# Substitutions in a nanobody against a bacterial RNA methyltransferase

The target was a protein from Pseudomonadota annotated as an RNA methyltransferase, possibly one domain of it. Its site combined a nonpolar patch, formed by Pro15, Phe16 and Pro36, with the polar side chains of Asp30 and Ser32.

Target sequence: MCVGIPLQIVTLNSPFTALCRGAQGEETIDLSLVGPQPPGTWLMTFLGAAREVIDANTAAQIQQALDAVAAALGGATDLDAHFADLINREPQLPDFLQPPA

Starting nanobody: QVQLVESGGGLVQTGDSLRLSCAASGRTSSIAVMGWFRQAPGKERELVAAIWLKNGYAYYADFAKGRFTISRDNAKNMLYLRMSSLKPEDTAVYYCAARARDDEGSDDDYMSYWGQGTQVTVSS

Predicted structure:
């Protein structure tokens, strides 16, 4: 299961692609699945393509969850030294980012 | 592997209407966007209209708005361009083009697959 990255349209390069901005910087995004959208529109993206238009509140919630996972994995680097003999466990995403069972 | 074959071009007079057709075959289920481009002699190829297959959204270049209509018959894998109020400046080779959702993308007007083109000539 993959979690999308929220990006906001800065400008349209063409009807097919947009320059978008998110927490990791700017990226050109393929609009083949959603079509052209006005600047300021938030997109859920995966592998350089927009999967869905989302609102700003949803984008903020997704970004907060991604930041929490990144923080846990950064801390997990230190914890890996402490748990060298333990069975690896993957961090869980917050419930609102997990797909329904 | 998608194959595109255009038809319906020809010689018409200013003010006439004409419908172009494009038959798509091969792995057509992967297509995300289809469109029409045109190229007049000595000019760059330019987008005329495009249609997004997931939601049916249609885009038109400014010169085409109000005169041209893009449409699709999903059951027959056909793309159409109805052109009305034709002008001599619409004279060009018209190409059908498609983008598959799995493609990396191309610098060649975004599209992955191209037909051979059909000539439209609009006389005064």
């Amino acid at each position: 299961m993959c979690v999308g990255i929220p990006l906001q349209i800065v400008t349209l390069n063409s009807p097919f692609t947009a320059l978008c901005r998110g927490a990791q910087g700017e990226e050109t995004i393929d609009l083949s699945l959603v079509g052209p959208q006005p600047p300021g529109t938030w997109l859920m993206t995966f592998l350089g393509a927009a999967r869905e238009v989302i609102d700003a509140n949803t984008a903020a919630q997704i970004q907060q969850a991604l930041d929490a996972v990144a923080a846990a994995l950064g801390g997990a680097t230190d914890l890996d030294a402490h748990f060298a003999d333990l069975i690896n466990r993957e961090p869980q995403l917050p419930d609102f980012l997990q797909p329904p069972a | 592997q998608v194959q595109l074959v255009e038809s319906g071009g020809g010689l018409v007079q200013t003010g006439d209407s004409l419908r172009l057709s494009c038959a798509a075959s091969g792995r057509t289920s992967s297509i995300a966007v289809m469109g029409w481009f045109r190229q007049a002699p000595g000019k760059e190829r330019e987008l005329v209209a495009a249609i997004w297959l997931k939601n049916g959204y249609a885009y038109y270049a400014d010169f085409a708005k109000g005169r041209f209509t893009i449409s699709r018959d999903n059951a027959k894998n056909m793309l159409y361009l109805r052109m009305s109020s034709l002008k001599p400046e619409d004279t060009a080779v018209y190409y059908c083009a498609a983008r598959a959702r799995d493609d990396e993308g191309s610098d060649d007007d975004y599209m992955s697959y191209w037909g051979q083109g059909t000539q439209v000539t609009v006389s005064s």

Residues are numbered sequentially along each chain, not by an antibody scheme, and all substitutions are in the nanobody. Every structure and change in binding described here is a computed prediction rather than an experimental observation.

## Step 1: Tyr59→Ser

Tyr59, in CDR2, rested against target Pro15. With serine there, predicted binding was greatly reduced, and no reliable pose emerged. Aromatic rings stack well on proline, and serine was probably too small to replace that surface.

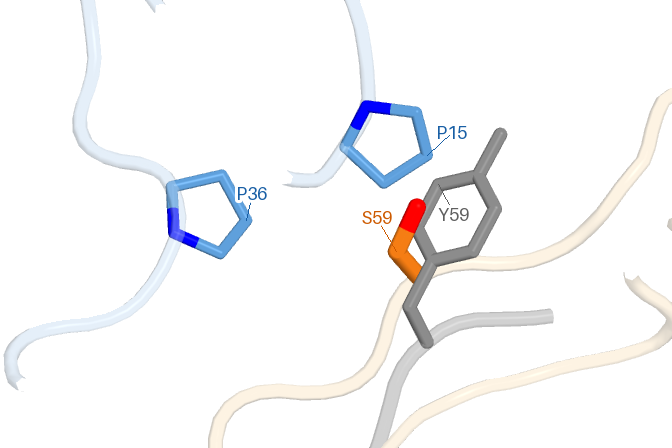
Tyr59→Ser near target Pro15 and Pro36, with the old side chain gray, the new one orange and target residues blue. Only one of the repeated predictions is pictured each time, with dashes for its possible hydrogen bonds; the discussion ignores those that don't recur across predictions.

## Step 2: Tyr59→Ala + Arg99→Tyr

Besides the Tyr59 ring, this step replaced CDR3's Arg99, which formed a salt bridge with target Asp30. The variant ranked far worse and could not be placed with confidence. Given step 1, shrinking residue 59 may have sufficed.

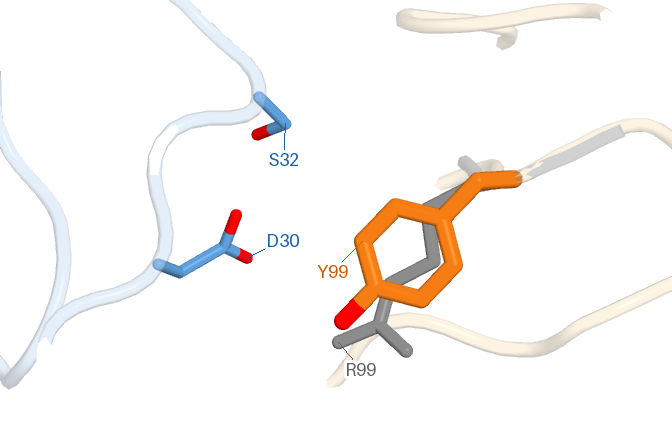
Arg99→Tyr, overlaid on the earlier pose, with target Asp30 and Ser32.

## Step 3: Trp52→Phe

Trp52, in CDR2, touched target Pro15, Phe16, Ser32, Gly35 and Pro36 and hydrogen-bonded to the backbone of target Leu31. Predicted binding was greatly improved, making this variant the running best. Phenylalanine gave up the hydrogen bond and Pro15 but kept the other contacts, so the smaller ring probably fitted more comfortably.

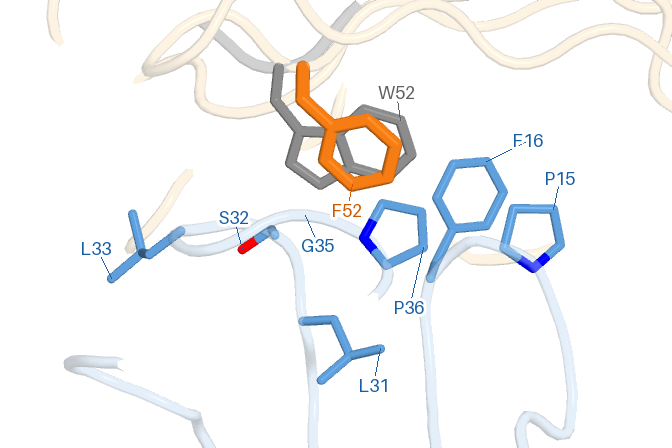
Trp52→Phe among target Pro15, Phe16, Leu31, Ser32, Gly35 and Pro36.

## Step 4: Lys54→Arg + Asp109→Ser

Lys54 in CDR2 grazed target Leu33, while Asp109 in CDR3 had no lasting contact. Predicted binding was essentially unchanged, and neither substitution was kept. Arg54 lay against Leu33, hydrogen-bonded to the target's Arg51 backbone and formed a salt bridge with its Glu52. However, nanobody Tyr110 lost target Thr17 and Asp30, perhaps cancelling those gains.

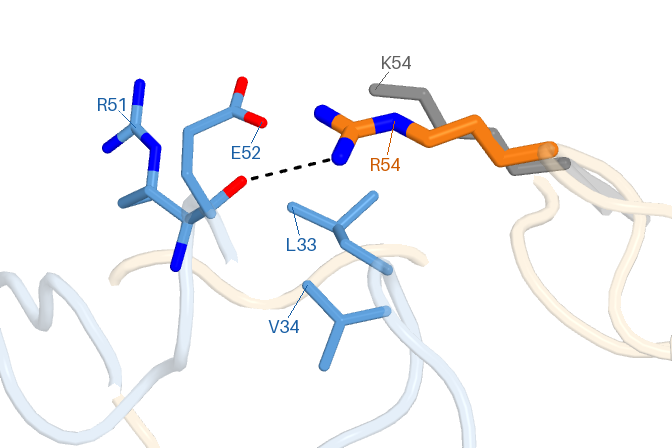
Lys54→Arg with target Leu33, Arg51 and Glu52.

## Step 5: Phe52→Asn + Tyr57→His

Phe52 covered the nonpolar patch, and Tyr57, also in CDR2, leaned on target Pro36. The pair ranked worse. In a shifted pose, both new residues hydrogen-bonded to the target backbone, at Val34, Pro36 and Gln37, but nanobody residues 47, 50 and 52 lost target Phe16. The polar bonds apparently did not repay the lost packing.

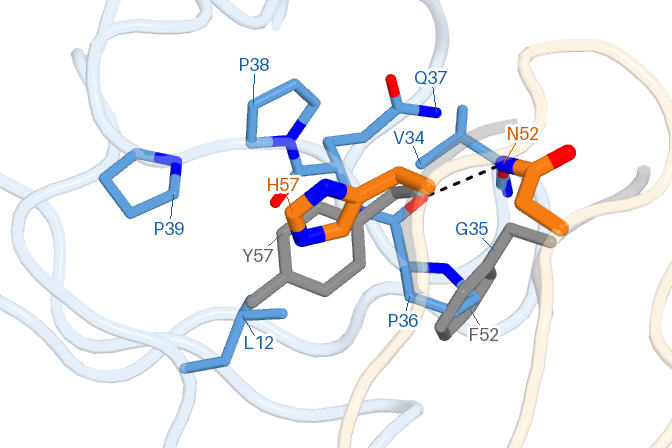
Phe52→Asn + Tyr57→His near target Val34 through Pro39, with the old binder overlaid on the new pose.

## Step 6: Tyr59→Leu + Arg101→Leu

Tyr59 met target Pro15, and CDR3's Arg101 lay along target Leu33. Two leucines were predicted to diminish binding sharply. Each retained its partner, although nanobody Leu47 lost target Phe16 and Tyr110 lost its hydrogen bond to target Asp30. Nonpolar contact alone seemed insufficient at one or both positions.

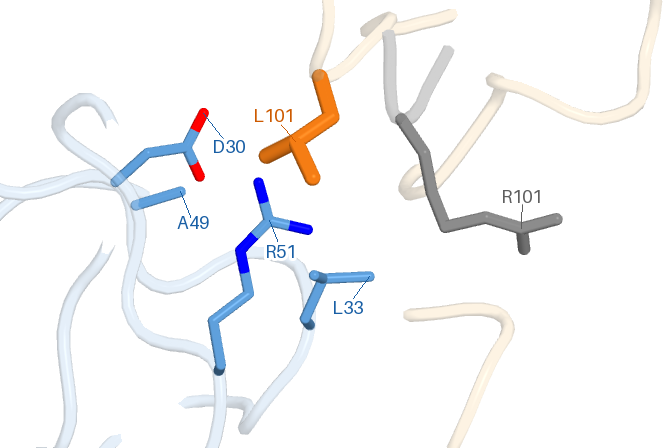
Arg101→Leu with target Asp30, Leu33, Ala49 and Arg51.

## Step 7: Tyr59→His + Tyr110→His

Tyr59 contacted target Pro15; Tyr110, in CDR3, touched target Phe16, Thr17 and Asp30, hydrogen-bonding to the last. This variant ranked far worse. His59 still reached Pro15, but His110 kept only Phe16. The smaller, more polar rings probably covered the site less well, though their effects could not be separated.

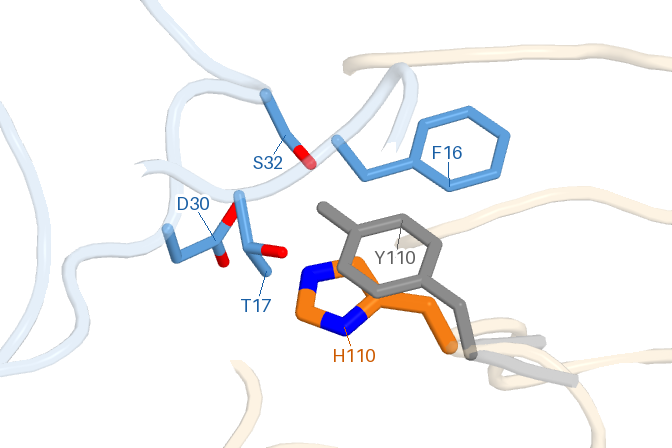
Tyr110→His with target Phe16, Thr17, Asp30 and Ser32.

## Step 8: Ala32→Arg + Tyr57→Gly

Ala32 in CDR1 sat against target Ser32, and Tyr57 against target Pro36. Predicted binding was reduced. The pose shifted, Gly57 made no steady contact, and Arg32 reached target Leu33 but came close to target Arg51. Repulsion between the arginines, loss of the ring, or both could account for this.

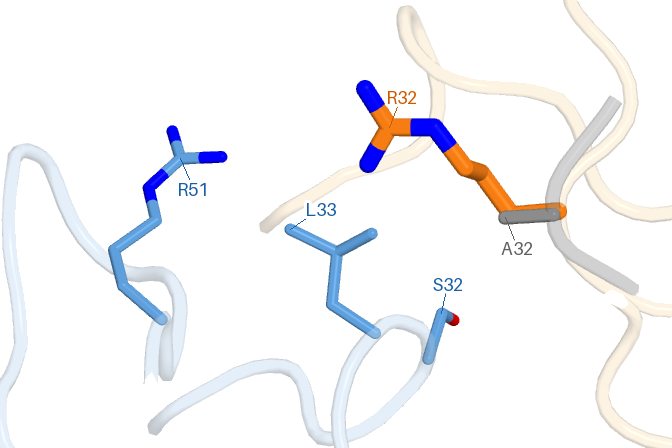
Ala32→Arg with target Ser32, Leu33 and Arg51.

## Step 9: Phe52→Trp + Gly56→Asp

Phe52 lay on the nonpolar patch, whereas nearby Gly56 had no stable contact. The variant ranked far worse, with no dependable pose. Tryptophan reversed the gain of step 3, but the starting design had docked with it, suggesting that Asp56 added a penalty, perhaps by constraining CDR2.

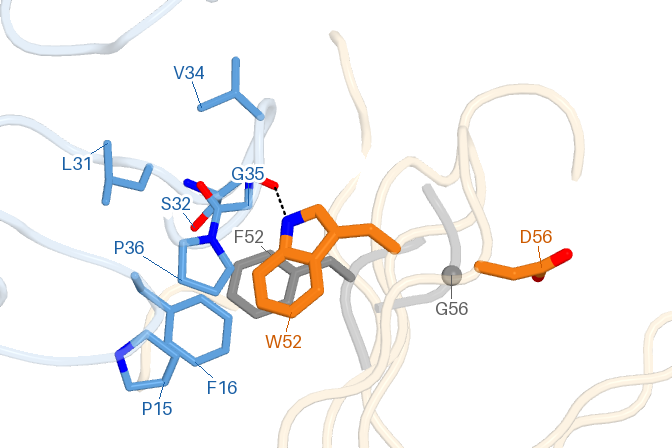
Phe52→Trp + Gly56→Asp near target Pro15, Phe16, Leu31, Ser32 and Val34 through Pro36.

## Step 10: Tyr110→Gly

Tyr110 spanned target Phe16, Thr17 and Asp30. Removing its side chain was predicted to diminish binding. Glycine only brushed Phe16, and nanobody Leu47 and Arg101 also lost contacts, so the tyrosine probably helped support this pose.

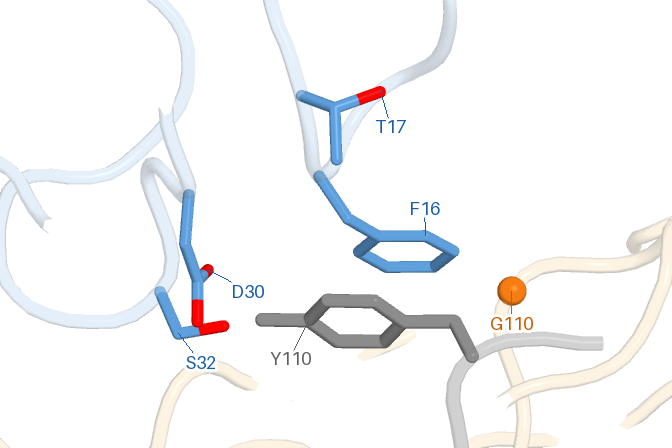
Tyr110→Gly with target Phe16, Thr17, Asp30 and Ser32.

## Step 11: Ala58→Arg + Ser106→Tyr

Neither Ala58 in CDR2 nor Ser106 in CDR3 made steady contact with the target. Predicted binding was improved, and both substitutions joined Phe52 in the running best.

The pose shifted. Arg58 stayed clear of the target, while the backbone of Tyr106 hydrogen-bonded to target Asp30. Nanobody Phe52 gained target Pro15, Arg99 gained target Phe16 and Ser32, and Tyr110 lost its contacts. The benefit probably came from this reseating and could not be assigned to either substitution alone.

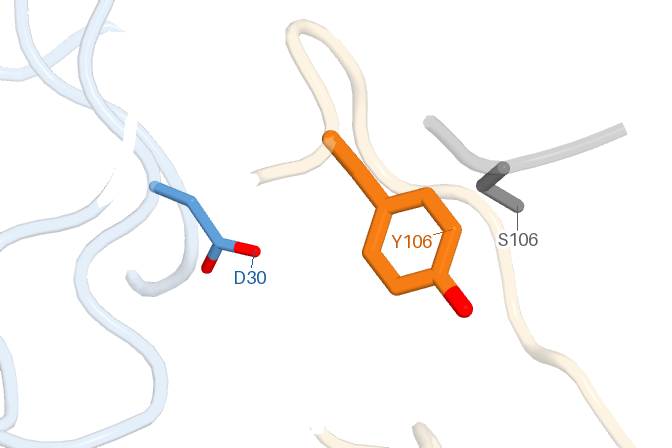
Ser106→Tyr with target Asp30, the old binder overlaid on the new pose.

## Step 12: Tyr59→Gly

In the new pose, Tyr59 still lay against target Pro15. Glycine ranked far worse and left the docking uncertain. As with serine, the likely cause was leaving the proline uncovered.

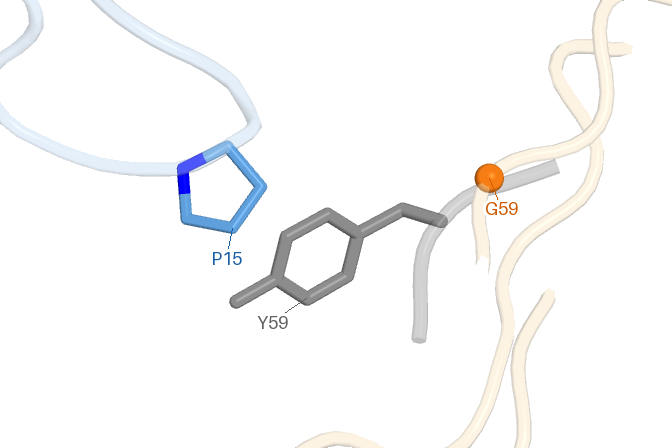
Tyr59→Gly beside target Pro15.

## Step 13: Arg99→His

Arg99 now touched target Phe16, hydrogen-bonded to target Ser32 and paired with target Asp30. With histidine, predicted binding was reduced. The new ring scarcely reached Asp30, the pose moved, and nanobody residues 103, 105 and 106 lost their backbone hydrogen bonds to the target. Arginine's length and charge apparently anchored CDR3.

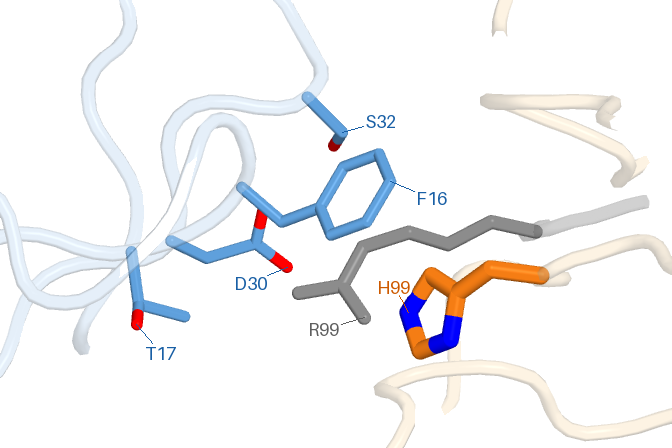
Arg99→His with target Phe16, Thr17, Asp30 and Ser32.

## Step 14: Val33→Gln + Lys54→Phe

Val33 in CDR1 nestled against target Phe16 and Ser32, while Lys54 skimmed target Leu33 and Arg51. The pair was predicted to diminish binding greatly, and no trustworthy pose was found. A longer, polar glutamine may have crowded Phe16, but Phe54 could also have been responsible.

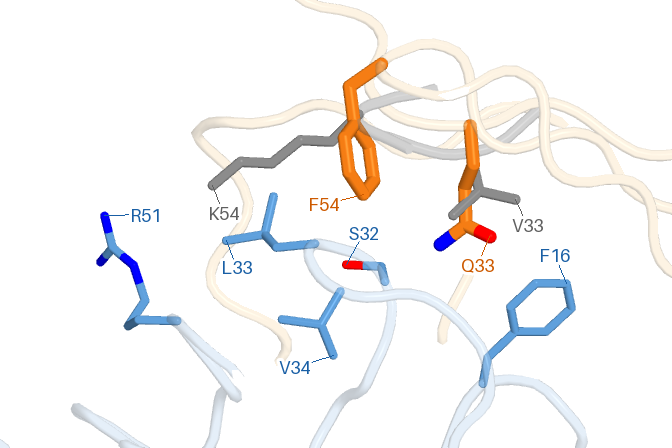
Val33→Gln + Lys54→Phe with target Phe16, Ser32, Leu33, Val34 and Arg51.

## Step 15: Phe52→Ala + Asp109→Ser

Phe52 spanned the nonpolar patch, and Asp109 now hydrogen-bonded to target Ser14 and touched target Phe16. This combination ranked far worse. The pose changed, Ala52 kept only target Phe16 and Ser32, and Ser109 disengaged. Both losses plausibly mattered, since Asp109 had contacts to lose that it lacked in step 4.

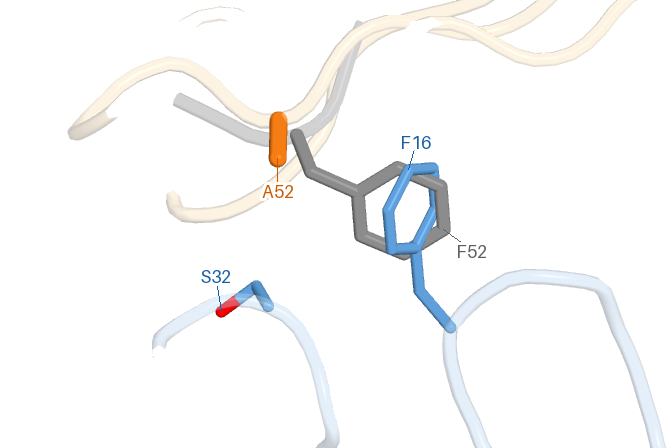
Phe52→Ala with target Phe16 and Ser32, the old binder overlaid on the new pose.

## Step 16: Asp109→Glu

This substitution lengthened the side chain that met target Ser14 and Phe16 while preserving its charge. Predicted binding was greatly reduced. Glutamate lost the Ser14 hydrogen bond and only grazed Phe16, and nanobody residues 105 to 107 lost contacts too. One extra methylene probably misplaced the carboxylate and disturbed the loop.

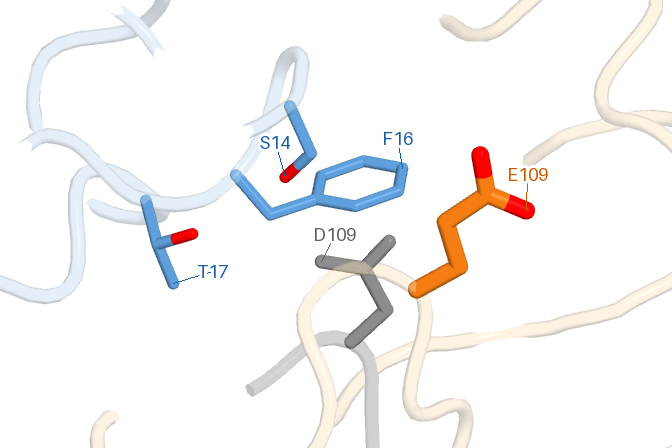
Asp109→Glu with target Ser14, Phe16 and Thr17.

## Step 17: Arg101→Gln + Tyr106→Leu

Arg101 rested on target Leu33, and Tyr106 bonded through its backbone to target Asp30. The variant ranked worse. Gln101 made only glancing contacts, and Leu106 none that persisted. Because leucine offers the same backbone groups, the lost bond suggested a change in loop shape.

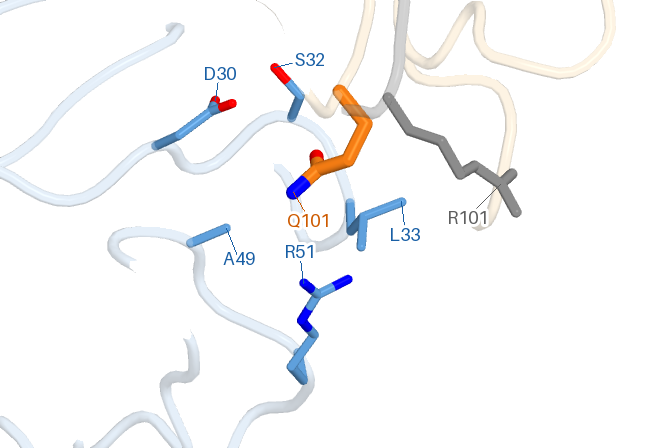
Arg101→Gln with target Asp30, Ser32, Leu33, Ala49 and Arg51.

## Step 18: Tyr59→Phe + Glu104→Ser

Tyr59 contacted target Pro15, and CDR3's Glu104 lay against target Leu47. Predicted binding was reduced. Phe59 held on to Pro15, but Ser104 lost contact and nanobody Arg99 lost its salt bridge to target Asp30. A loosened CDR3 was one plausible cause, though the missing tyrosine hydroxyl may also have counted.

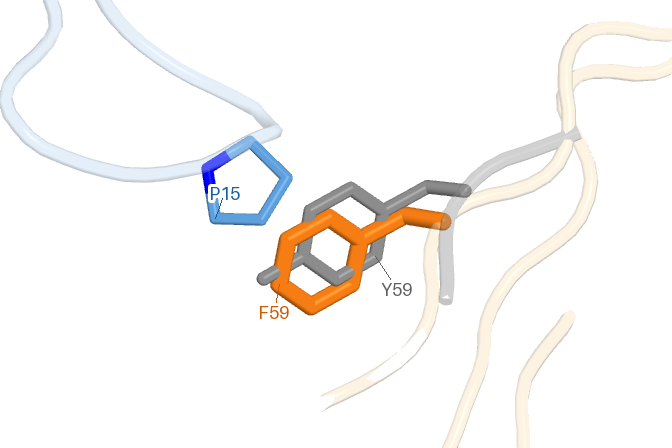
Tyr59→Phe beside target Pro15.

## The final design

The best design overall came from step 11 and carried Trp52→Phe + Ala58→Arg + Ser106→Tyr. It ranked far better than the start, with a confidently predicted interface.

Final sequence: QVQLVESGGGLVQTGDSLRLSCAASGRTSSIAVMGWFRQAPGKERELVAAIFLKNGYRYYADFAKGRFTISRDNAKNMLYLRMSSLKPEDTAVYYCAARARDDEGYDDDYMSYWGQGTQVTVSS

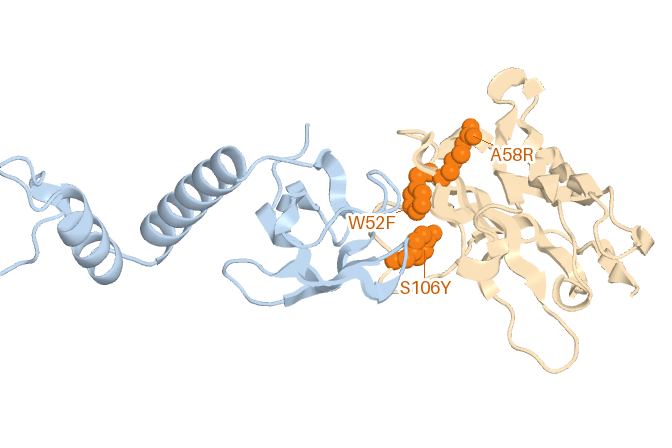
The final complex, with the target pale blue, the nanobody pale orange and side chains that differ from the start as orange spheres.

## What this target wants from a binder

The predictions favored aromatic cover for the target's nonpolar patch: phenylalanine at nanobody position 52, tyrosine at 59 against Pro15, and tyrosine at 57 against Pro36. Nanobody Val33, Leu47 and Ala50 completed the packing around target Phe16.

Along the polar edge, they favored a long, positive arginine at 99 for target Asp30 and a short aspartate at 109 for target Ser14. The best design also placed Arg101 on target Leu33 and used CDR3 backbone hydrogen bonds to target Asp30, Leu47 and Arg51. Arg58 and Tyr106 were supported only as a pair.

The predictions argued against small residues at 59, tryptophan at 52, histidine at 99 and glutamate at 109. Combined substitutions suggested, less firmly, avoiding small or polar residues at 52 and a positive charge at 32, near target Arg51. Extra hydrogen bonds brought no predicted benefit when they came at the cost of packing on target Phe16.